Student: How can one small protein satisfy a surface that is greasy in one place, acidic in another, and lined with loop backbone that still wants hydrogen-bond partners? That is the problem on this transcription elongation factor from Thermoprotei, and a 92-residue minibinder is the starting point.
Target sequence: MGRRKKRKKVVPKVVKRLPKIFLCPNCGRQSLSIAMTPIEGSDYSEAVARCGECGLCIKVVVPKLYQPVDAYGKVIDIFESFEGDIEEAISRNECIGGGANTNEPGESGEVPP
Starting binder, the first reference: SKEEKERKIRELEREYMAEIEERAKEADEESLREIYRELAYELADKAEEQGNPELAENIRRLADYQAEEIKSVEQLIRRFRVLIRIFVNNQQ

The two are predicted to dock like this:
Amino acid sequence: MGRRKKRKKVVPKVVKRLPKIFLCPNCGRQSLSIAMTPIEGSDYSEAVARCGECGLCIKVVVPKLYQPVDAYGKVIDIFESFEGDIEEAISRNECIGGGANTNEPGESGEVPP
Amino acid sequence: SKEEKERKIRELEREYMAEIEERAKEADEESLREIYRELAYELADKAEEQGNPELAENIRRLADYQAEEIKSVEQLIRRFRVLIRIFVNNQQ
């Protein structure tokens, strides 16, 4: 029995307002990508936003139903509320996050060389 | 000119914060969404006048999505400050 070759159905294009690559809240270039990774055994995903131009990295845990555009809202909220030095985090290649770093021990980055 | 851009960001923040405070005094959620959208489109118009119509369109699209999430004055301010930063950092 031959397998019928499945033709790709032509679906009318839904009008998309936001591209899949977002405006970076730090540098303003359209270079922020958001990768969504489901967290096994939970109703959440980890969204990792990375800017290829300035090096910004933001991690946030969001509901599994979130799309990248929904995660982007949380990403810019974290960016705006971050009280640390954004440029220092970028220079150290460190991701910042509203919830992801609250469980860390309280001594990293304070030890002098 | 990073220092110049940060100064311009703070200058615009002060100007827009004054307008937001005045207009948002008695605003409900629907009014907050309208205020955010109007101010974002104003910023987009400035980008277009400065010869950057692609940025202007991107700001308008972003604002349309973000406006639907606005529930408070604090959220409006937070989201609009990001737009200001995007706008200034795309200055030539």

Tutor: On the target, F22, L23 and Y72 are greasy or aromatic, D70, D77 and E80 are acidic, and the loop from C24 to G28 exposes backbone. The binder answers mainly with helices 3 and 4. Everything said here about structure or binding is computed, not measured in a laboratory.

Student: The first candidate carries L62F in helix 3 and R81N in helix 4. How does it compare with the reference?

Tutor: It is predicted to be deleterious, so the reference stays. F62 still packs against the target's L23 and Y72, as L62 does. R81 has a salt bridge with the target's E80, whereas N81 keeps only a hydrogen bond. Losing that positive charge may contribute, but the pose also shifts, and the pair can't be separated.

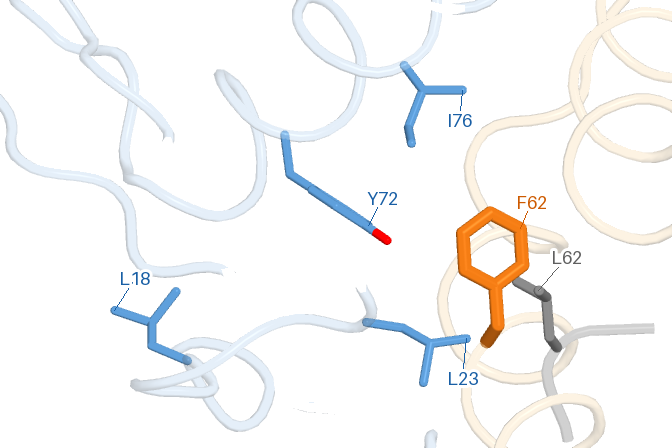
L62F beside the target's L18, L23, Y72 and I76, with the old side chain gray, the new one orange and the target blue. Each close-up shows one of several predicted models, with close polar atoms joined by dashes; the description keeps to bonds found in a majority of the models.

Student: What about N58Q with Q66M, both in helix 3?

Tutor: Predicted affinity is lower, and neither replacement is kept. Q58 reproduces N58's contacts, packing on the target's L23 and hydrogen-bonding to Q30. Position 66 only grazes the target: Q66 touches Y72, G73 and I76, M66 just I76. Elsewhere, the binder's I86 stops packing on G28. These small differences don't settle the cause.

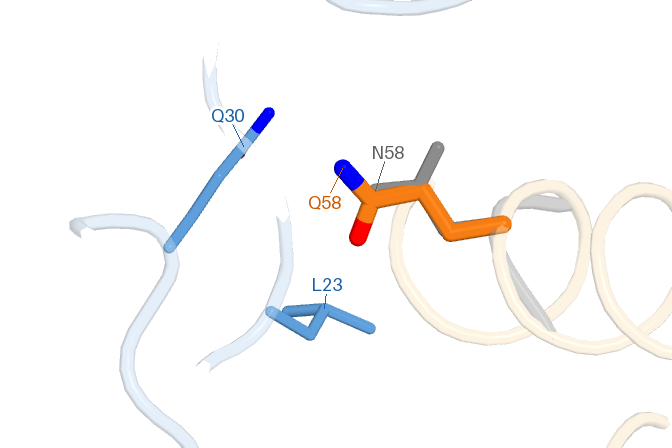
N58Q near the target's L23 and Q30, with the old binder laid onto the new pose.

Student: Next, R61I in helix 3 and N89V near the end of helix 4.

Tutor: This candidate is predicted to be beneficial and becomes the reference. Yet the contacts look poorer: R61 gives up a hydrogen bond to the backbone of the target's R17, and I61 lies loosely by R17 and P19. N89 loses one to the backbone of N26, leaving V89 lightly against N26, C27 and G28. The pose shifts and the binder's R37 now packs on V10, but the listed contacts don't really explain the gain.

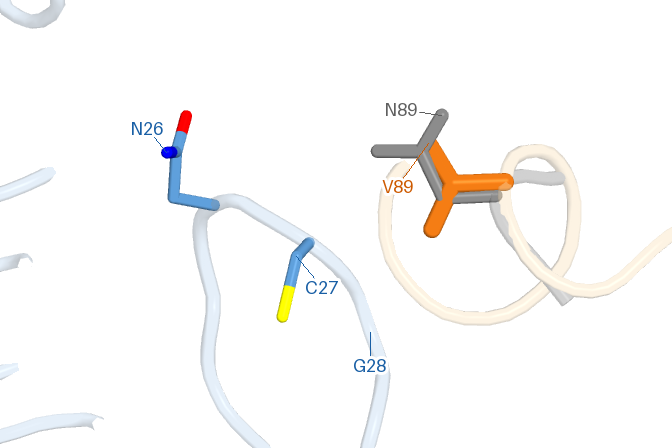
N89V near the target's N26, C27 and G28, with the old binder laid onto the new pose.

Student: Now E19K in helix 1, together with L62E in helix 3.

Tutor: Strongly deleterious, by prediction; the reference is unchanged. E19 has no steady contact with the target, while L62 packs on F22, L23 and Y72. A charged glutamate probably suits that greasy surface badly. The model finds no binding arrangement it trusts, so no new contacts can be described.

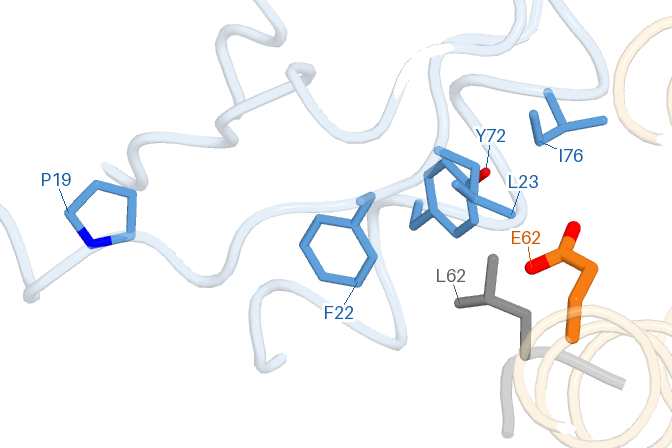
L62E beside the target's P19, F22, L23, Y72 and I76.

Student: L55I in helix 3 and R85H in helix 4 come as a pair. What happens?

Tutor: Predicted affinity is much lower, and both are dropped. L55 packs on the target's L23, but I55 only brushes G28. H85 keeps R85's packing on F79 and even adds packing and hydrogen bonds at N26. Still, the pose shifts, and the binder's N58, R78 and R37 each lose a contact. New local bonds evidently don't guarantee a better whole, though which replacement does the harm is unclear.

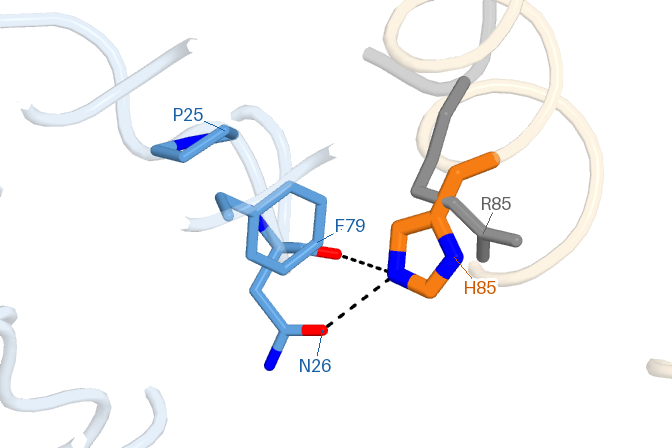
R85H beside the target's P25, N26 and F79.

Student: Then Q75E and R81W, both in helix 4?

Tutor: That pair is predicted to be heavily deleterious, so it goes no further. Q75 merely grazes the target's D77, and R81 packs on and pairs with E80. Q75E puts a negative charge near an acid, while R81W removes a positive one, so poorer charge matching is a plausible reason. With no trustworthy pose, the blame can't be divided.

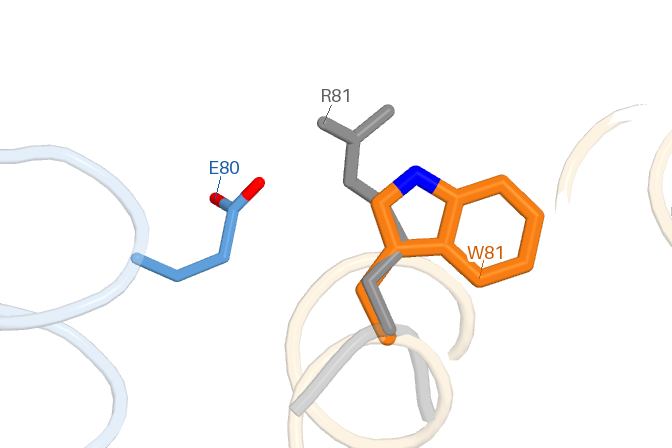
R81W near the target's E80, with the variant laid onto the earlier design's pose.

Student: Consider E69Q at the end of helix 3, with K71E in the loop after it.

Tutor: Here predicted affinity is higher, and both replacements join the reference. E69 sits close to the target's D70, like charge against like. Q69 is neutral and hydrogen-bonds to D70's backbone, so relieving that repulsion probably helps. Position 71 has no steady contact before or after, and its share is unknown. The binder's R37 loses its packing on V10.

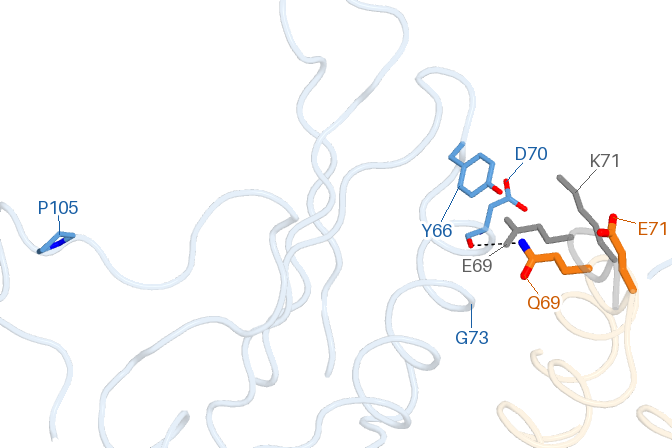
E69Q and K71E with the target's Y66, D70, G73 and P105.

Student: How does the reference respond to Y65Q in helix 3 plus R78K in helix 4?

Tutor: The pair is predicted to be deleterious and is set aside. Y65 packs on the target's L18 and V69; Q65 holds only V69. K78 retains the positive charge and packing on E80, gains a hydrogen bond to S81, but loses packing on D77. Packing by the binder's L55, I61 and L62 also thins. Swapping an aromatic ring for a polar chain may weaken the greasy contact, though R78K may matter too.

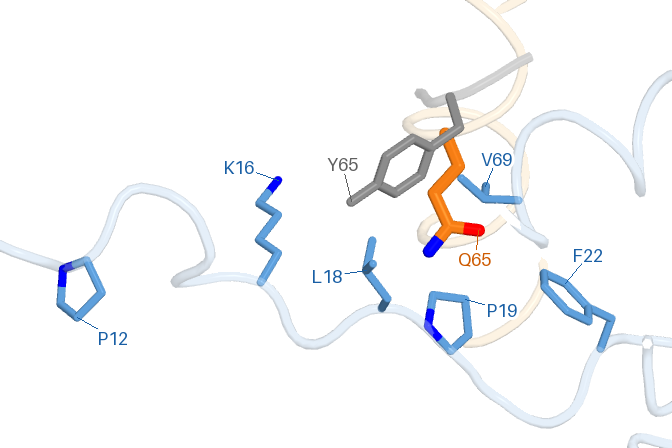
Y65Q among the target's P12, K16, L18, P19, F22 and V69.

Student: And Q66S in helix 3, alongside R85E in helix 4?

Tutor: Much worse, according to the model, and the reference stands. Q66 lightly touches the target's Y72 and I76, while R85 packs on F79. R85E reverses a charge on the side of the binder that faces the acidic helix, which is a likely problem. No confident arrangement emerges, so the effect of Q66S remains hidden.

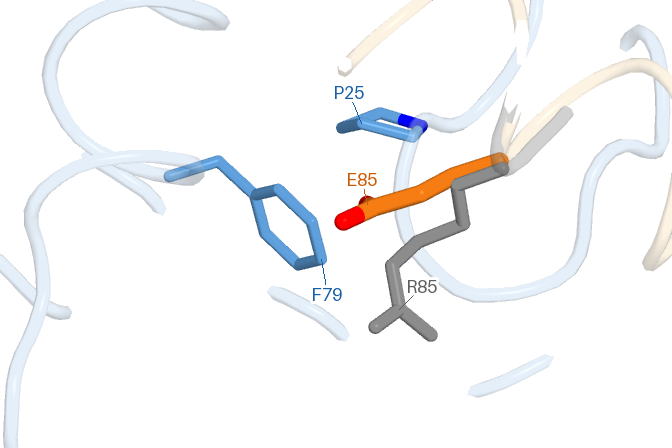
R85E near the target's P25 and F79, with the variant laid onto the earlier design's pose.

Student: Suppose the candidate has I59T in helix 3 and R78A in helix 4.

Tutor: Predicted affinity falls sharply, and the reference is retained. R78 packs on the target's D77 and E80; A78 is left just touching E80. A small, uncharged side chain offers those acids little. I59's faint contact with L23 also disappears in T59, so R78A is the likelier cause but not a proven one.

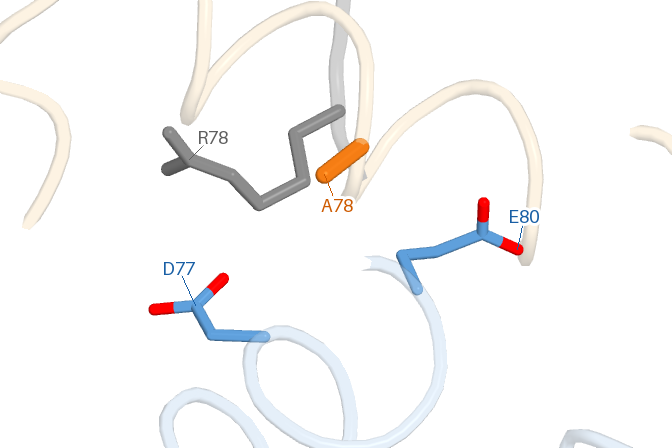
R78A near the target's D77 and E80.

Student: What do E13R in helix 1 and N58Q in helix 3 do together?

Tutor: They are predicted to be beneficial, and the candidate becomes the reference. E13 touches nothing steadily, whereas R13 forms a salt bridge with the target's E80, an attraction of opposite charges that may well help. Q58 keeps N58's hydrogen bond to Q30 and packing on L23, and adds packing on Q30. The binder's R85 also gains hydrogen bonds to the backbone of P25 and N26. N58Q appeared earlier in a losing pair, so its own effect stays open.

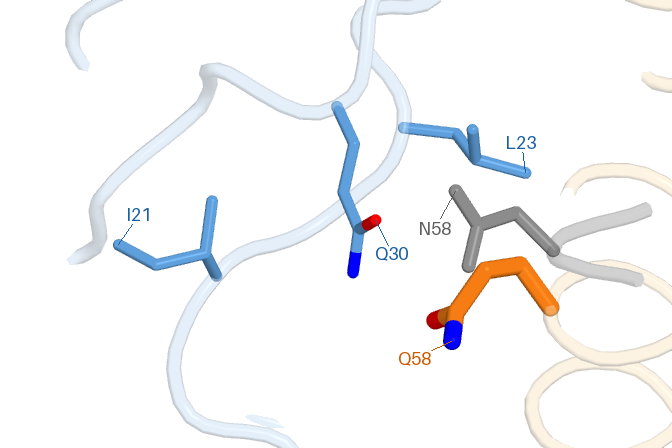
N58Q beside the target's I21, L23 and Q30.

Student: Against that reference, try E38M in helix 2 and R81E in helix 4.

Tutor: Strongly deleterious in the predictions, so neither is adopted. R81's salt bridge with the target's E80 turns into two like charges side by side, and repulsion is the natural inference. The binder's R78 loses its salt bridge with D77, and R85 its backbone hydrogen bonds. E38 gives up only a light touch on R7.

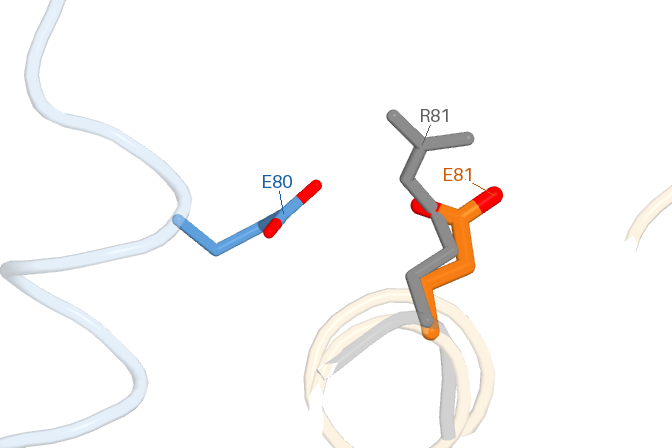
R81E near the target's E80.

Student: A18G and E21R both lie in helix 1. Do they matter?

Tutor: As a pair they are predicted to be neutral, and the reference is kept. Neither position has a steady target contact before or after. The pose shifts and the binder's R79 no longer packs on I76, without a clear cost.

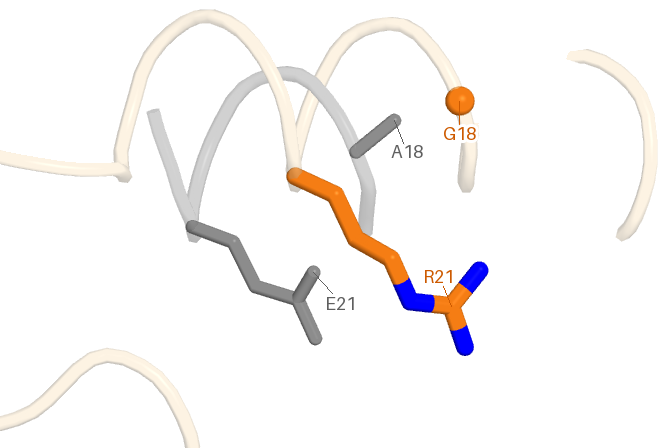
A18G and E21R, with no target residue close enough to be drawn.

Student: How about E48K in helix 2 with R78Q in helix 4?

Tutor: Predicted affinity is far lower, and the pair is discarded. R78 packs on the target's D77 and E80 and forms a salt bridge with D77. Glutamine is polar but uncharged, so it can't replace that bridge. E48 has no steady contact, which points towards R78Q, though the model gives no reliable pose to confirm it.

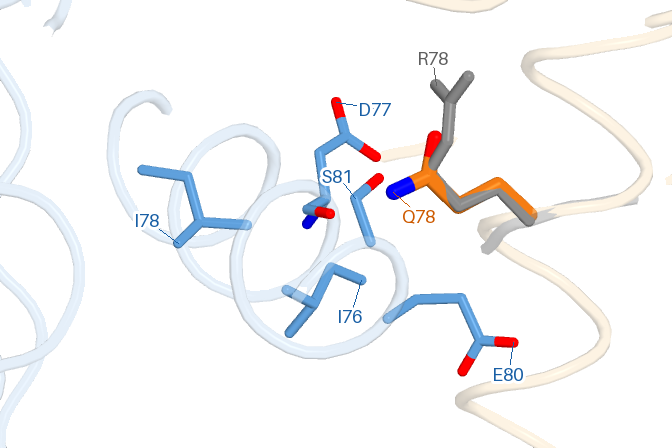
R78Q among the target's I76, D77, I78, E80 and S81, with the variant laid onto the earlier design's pose.

Student: Now E68G in helix 3 and I86A in helix 4.

Tutor: The prediction is neutral, leaving the reference in place. I86 packs on the target's L23, C24 and P25, while the smaller A86 keeps only L23. The pose shifts, the binder's R13 loses its salt bridge with E80, and R85 gains packing on G28. Position 68 makes no steady contact. Why the losses cost so little isn't evident from the contacts.

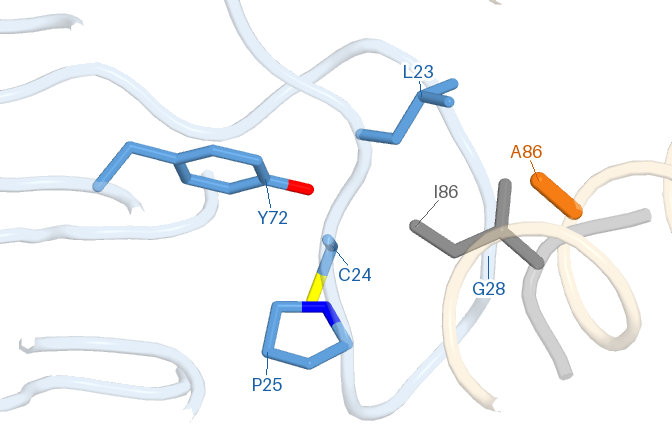
I86A beside the target's L23, C24, P25, G28 and Y72.

Student: And R23P in helix 1, combined with E38M in helix 2?

Tutor: Predicted affinity is essentially unchanged, so the reference remains. R23 has no steady contact, and E38 loses only its faint touch on the target's R7. Because E38M is tolerated here, R81E looks like the main culprit in its earlier, failed pairing.

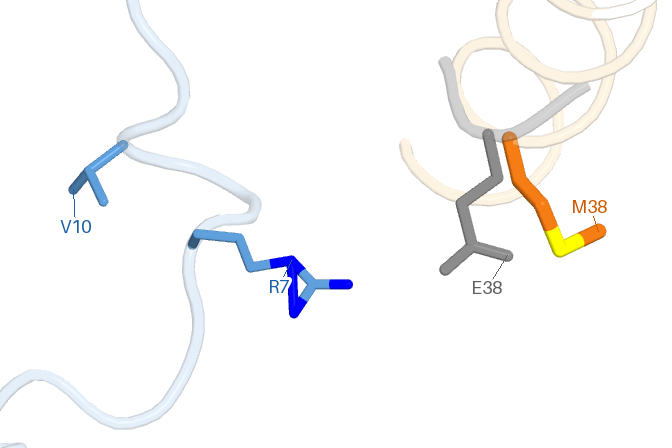
E38M near the target's R7 and V10.

Student: Lastly, D64E in helix 3 and R81H in helix 4.

Tutor: Neutral again, and the reference is not replaced. H81 merely touches the target's E80, without R81's salt bridge, and the binder's R78 and R85 lose polar contacts as the pose shifts. D64E has no steady contact either way. So losing the bridge at position 81 isn't always costly in the predictions.

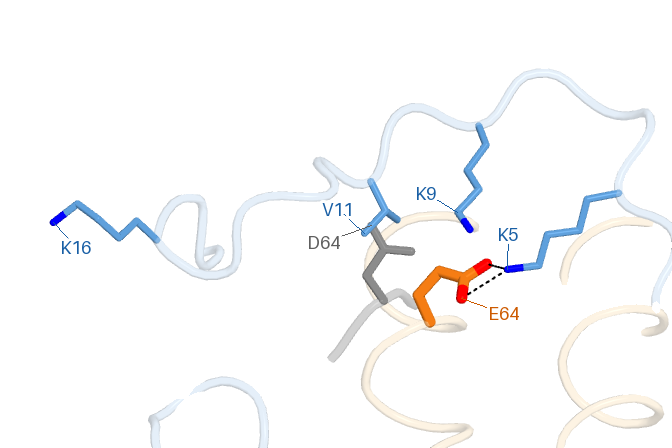
D64E near the target's K5, K9, V11 and K16.

Student: Which design finishes as the best?

Tutor: The one with E13R and N58Q, which also carries R61I, N89V, E69Q and K71E. Its predicted affinity is far higher than the starting binder's.
Final binder: SKEEKERKIRELRREYMAEIEERAKEADEESLREIYRELAYELADKAEEQGNPELAEQIRILADYQAEQIESVEQLIRRFRVLIRIFVVNQQ

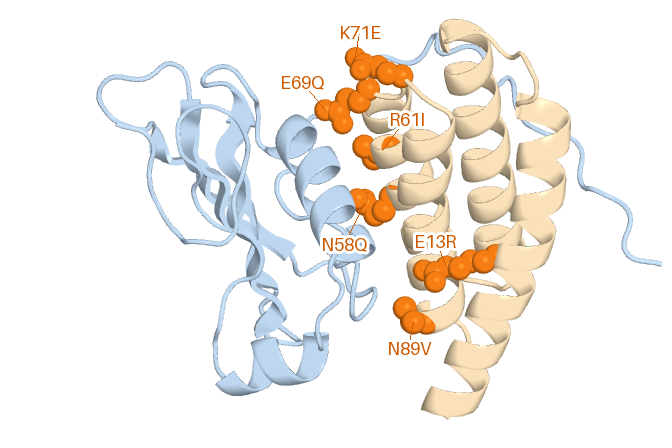
The whole final complex, target pale blue and binder pale orange, with side chains that differ from the start as orange spheres.

Student: So what does this target want from a binder?

Tutor: The predictions favor a greasy strip on helix 3: leucine at 55 and 62 against L23, with 62 also reaching F22 and Y72, and an aromatic at 65 against L18 and V69. Glutamate at 62 looks especially unsuitable. I86 adds packing, but alanine is tolerated there in its one pairing.

Facing the target's D77 and E80, helix 4 wants positive charge. Arginine at 78 has the steadiest support, since lysine, alanine and glutamine all accompany losses. Arginine also looks best at 85. At 81 it makes a salt bridge and glutamate should be avoided, yet histidine passes without a penalty. R13 may add another attraction to E80.

Near D70, a neutral glutamine at 69 seems preferable to an acid. Q58 suits Q30 and L23, though its separate value is uncertain, as is that of I61 and V89. Since every candidate changes two positions, these are leanings to test, not rules.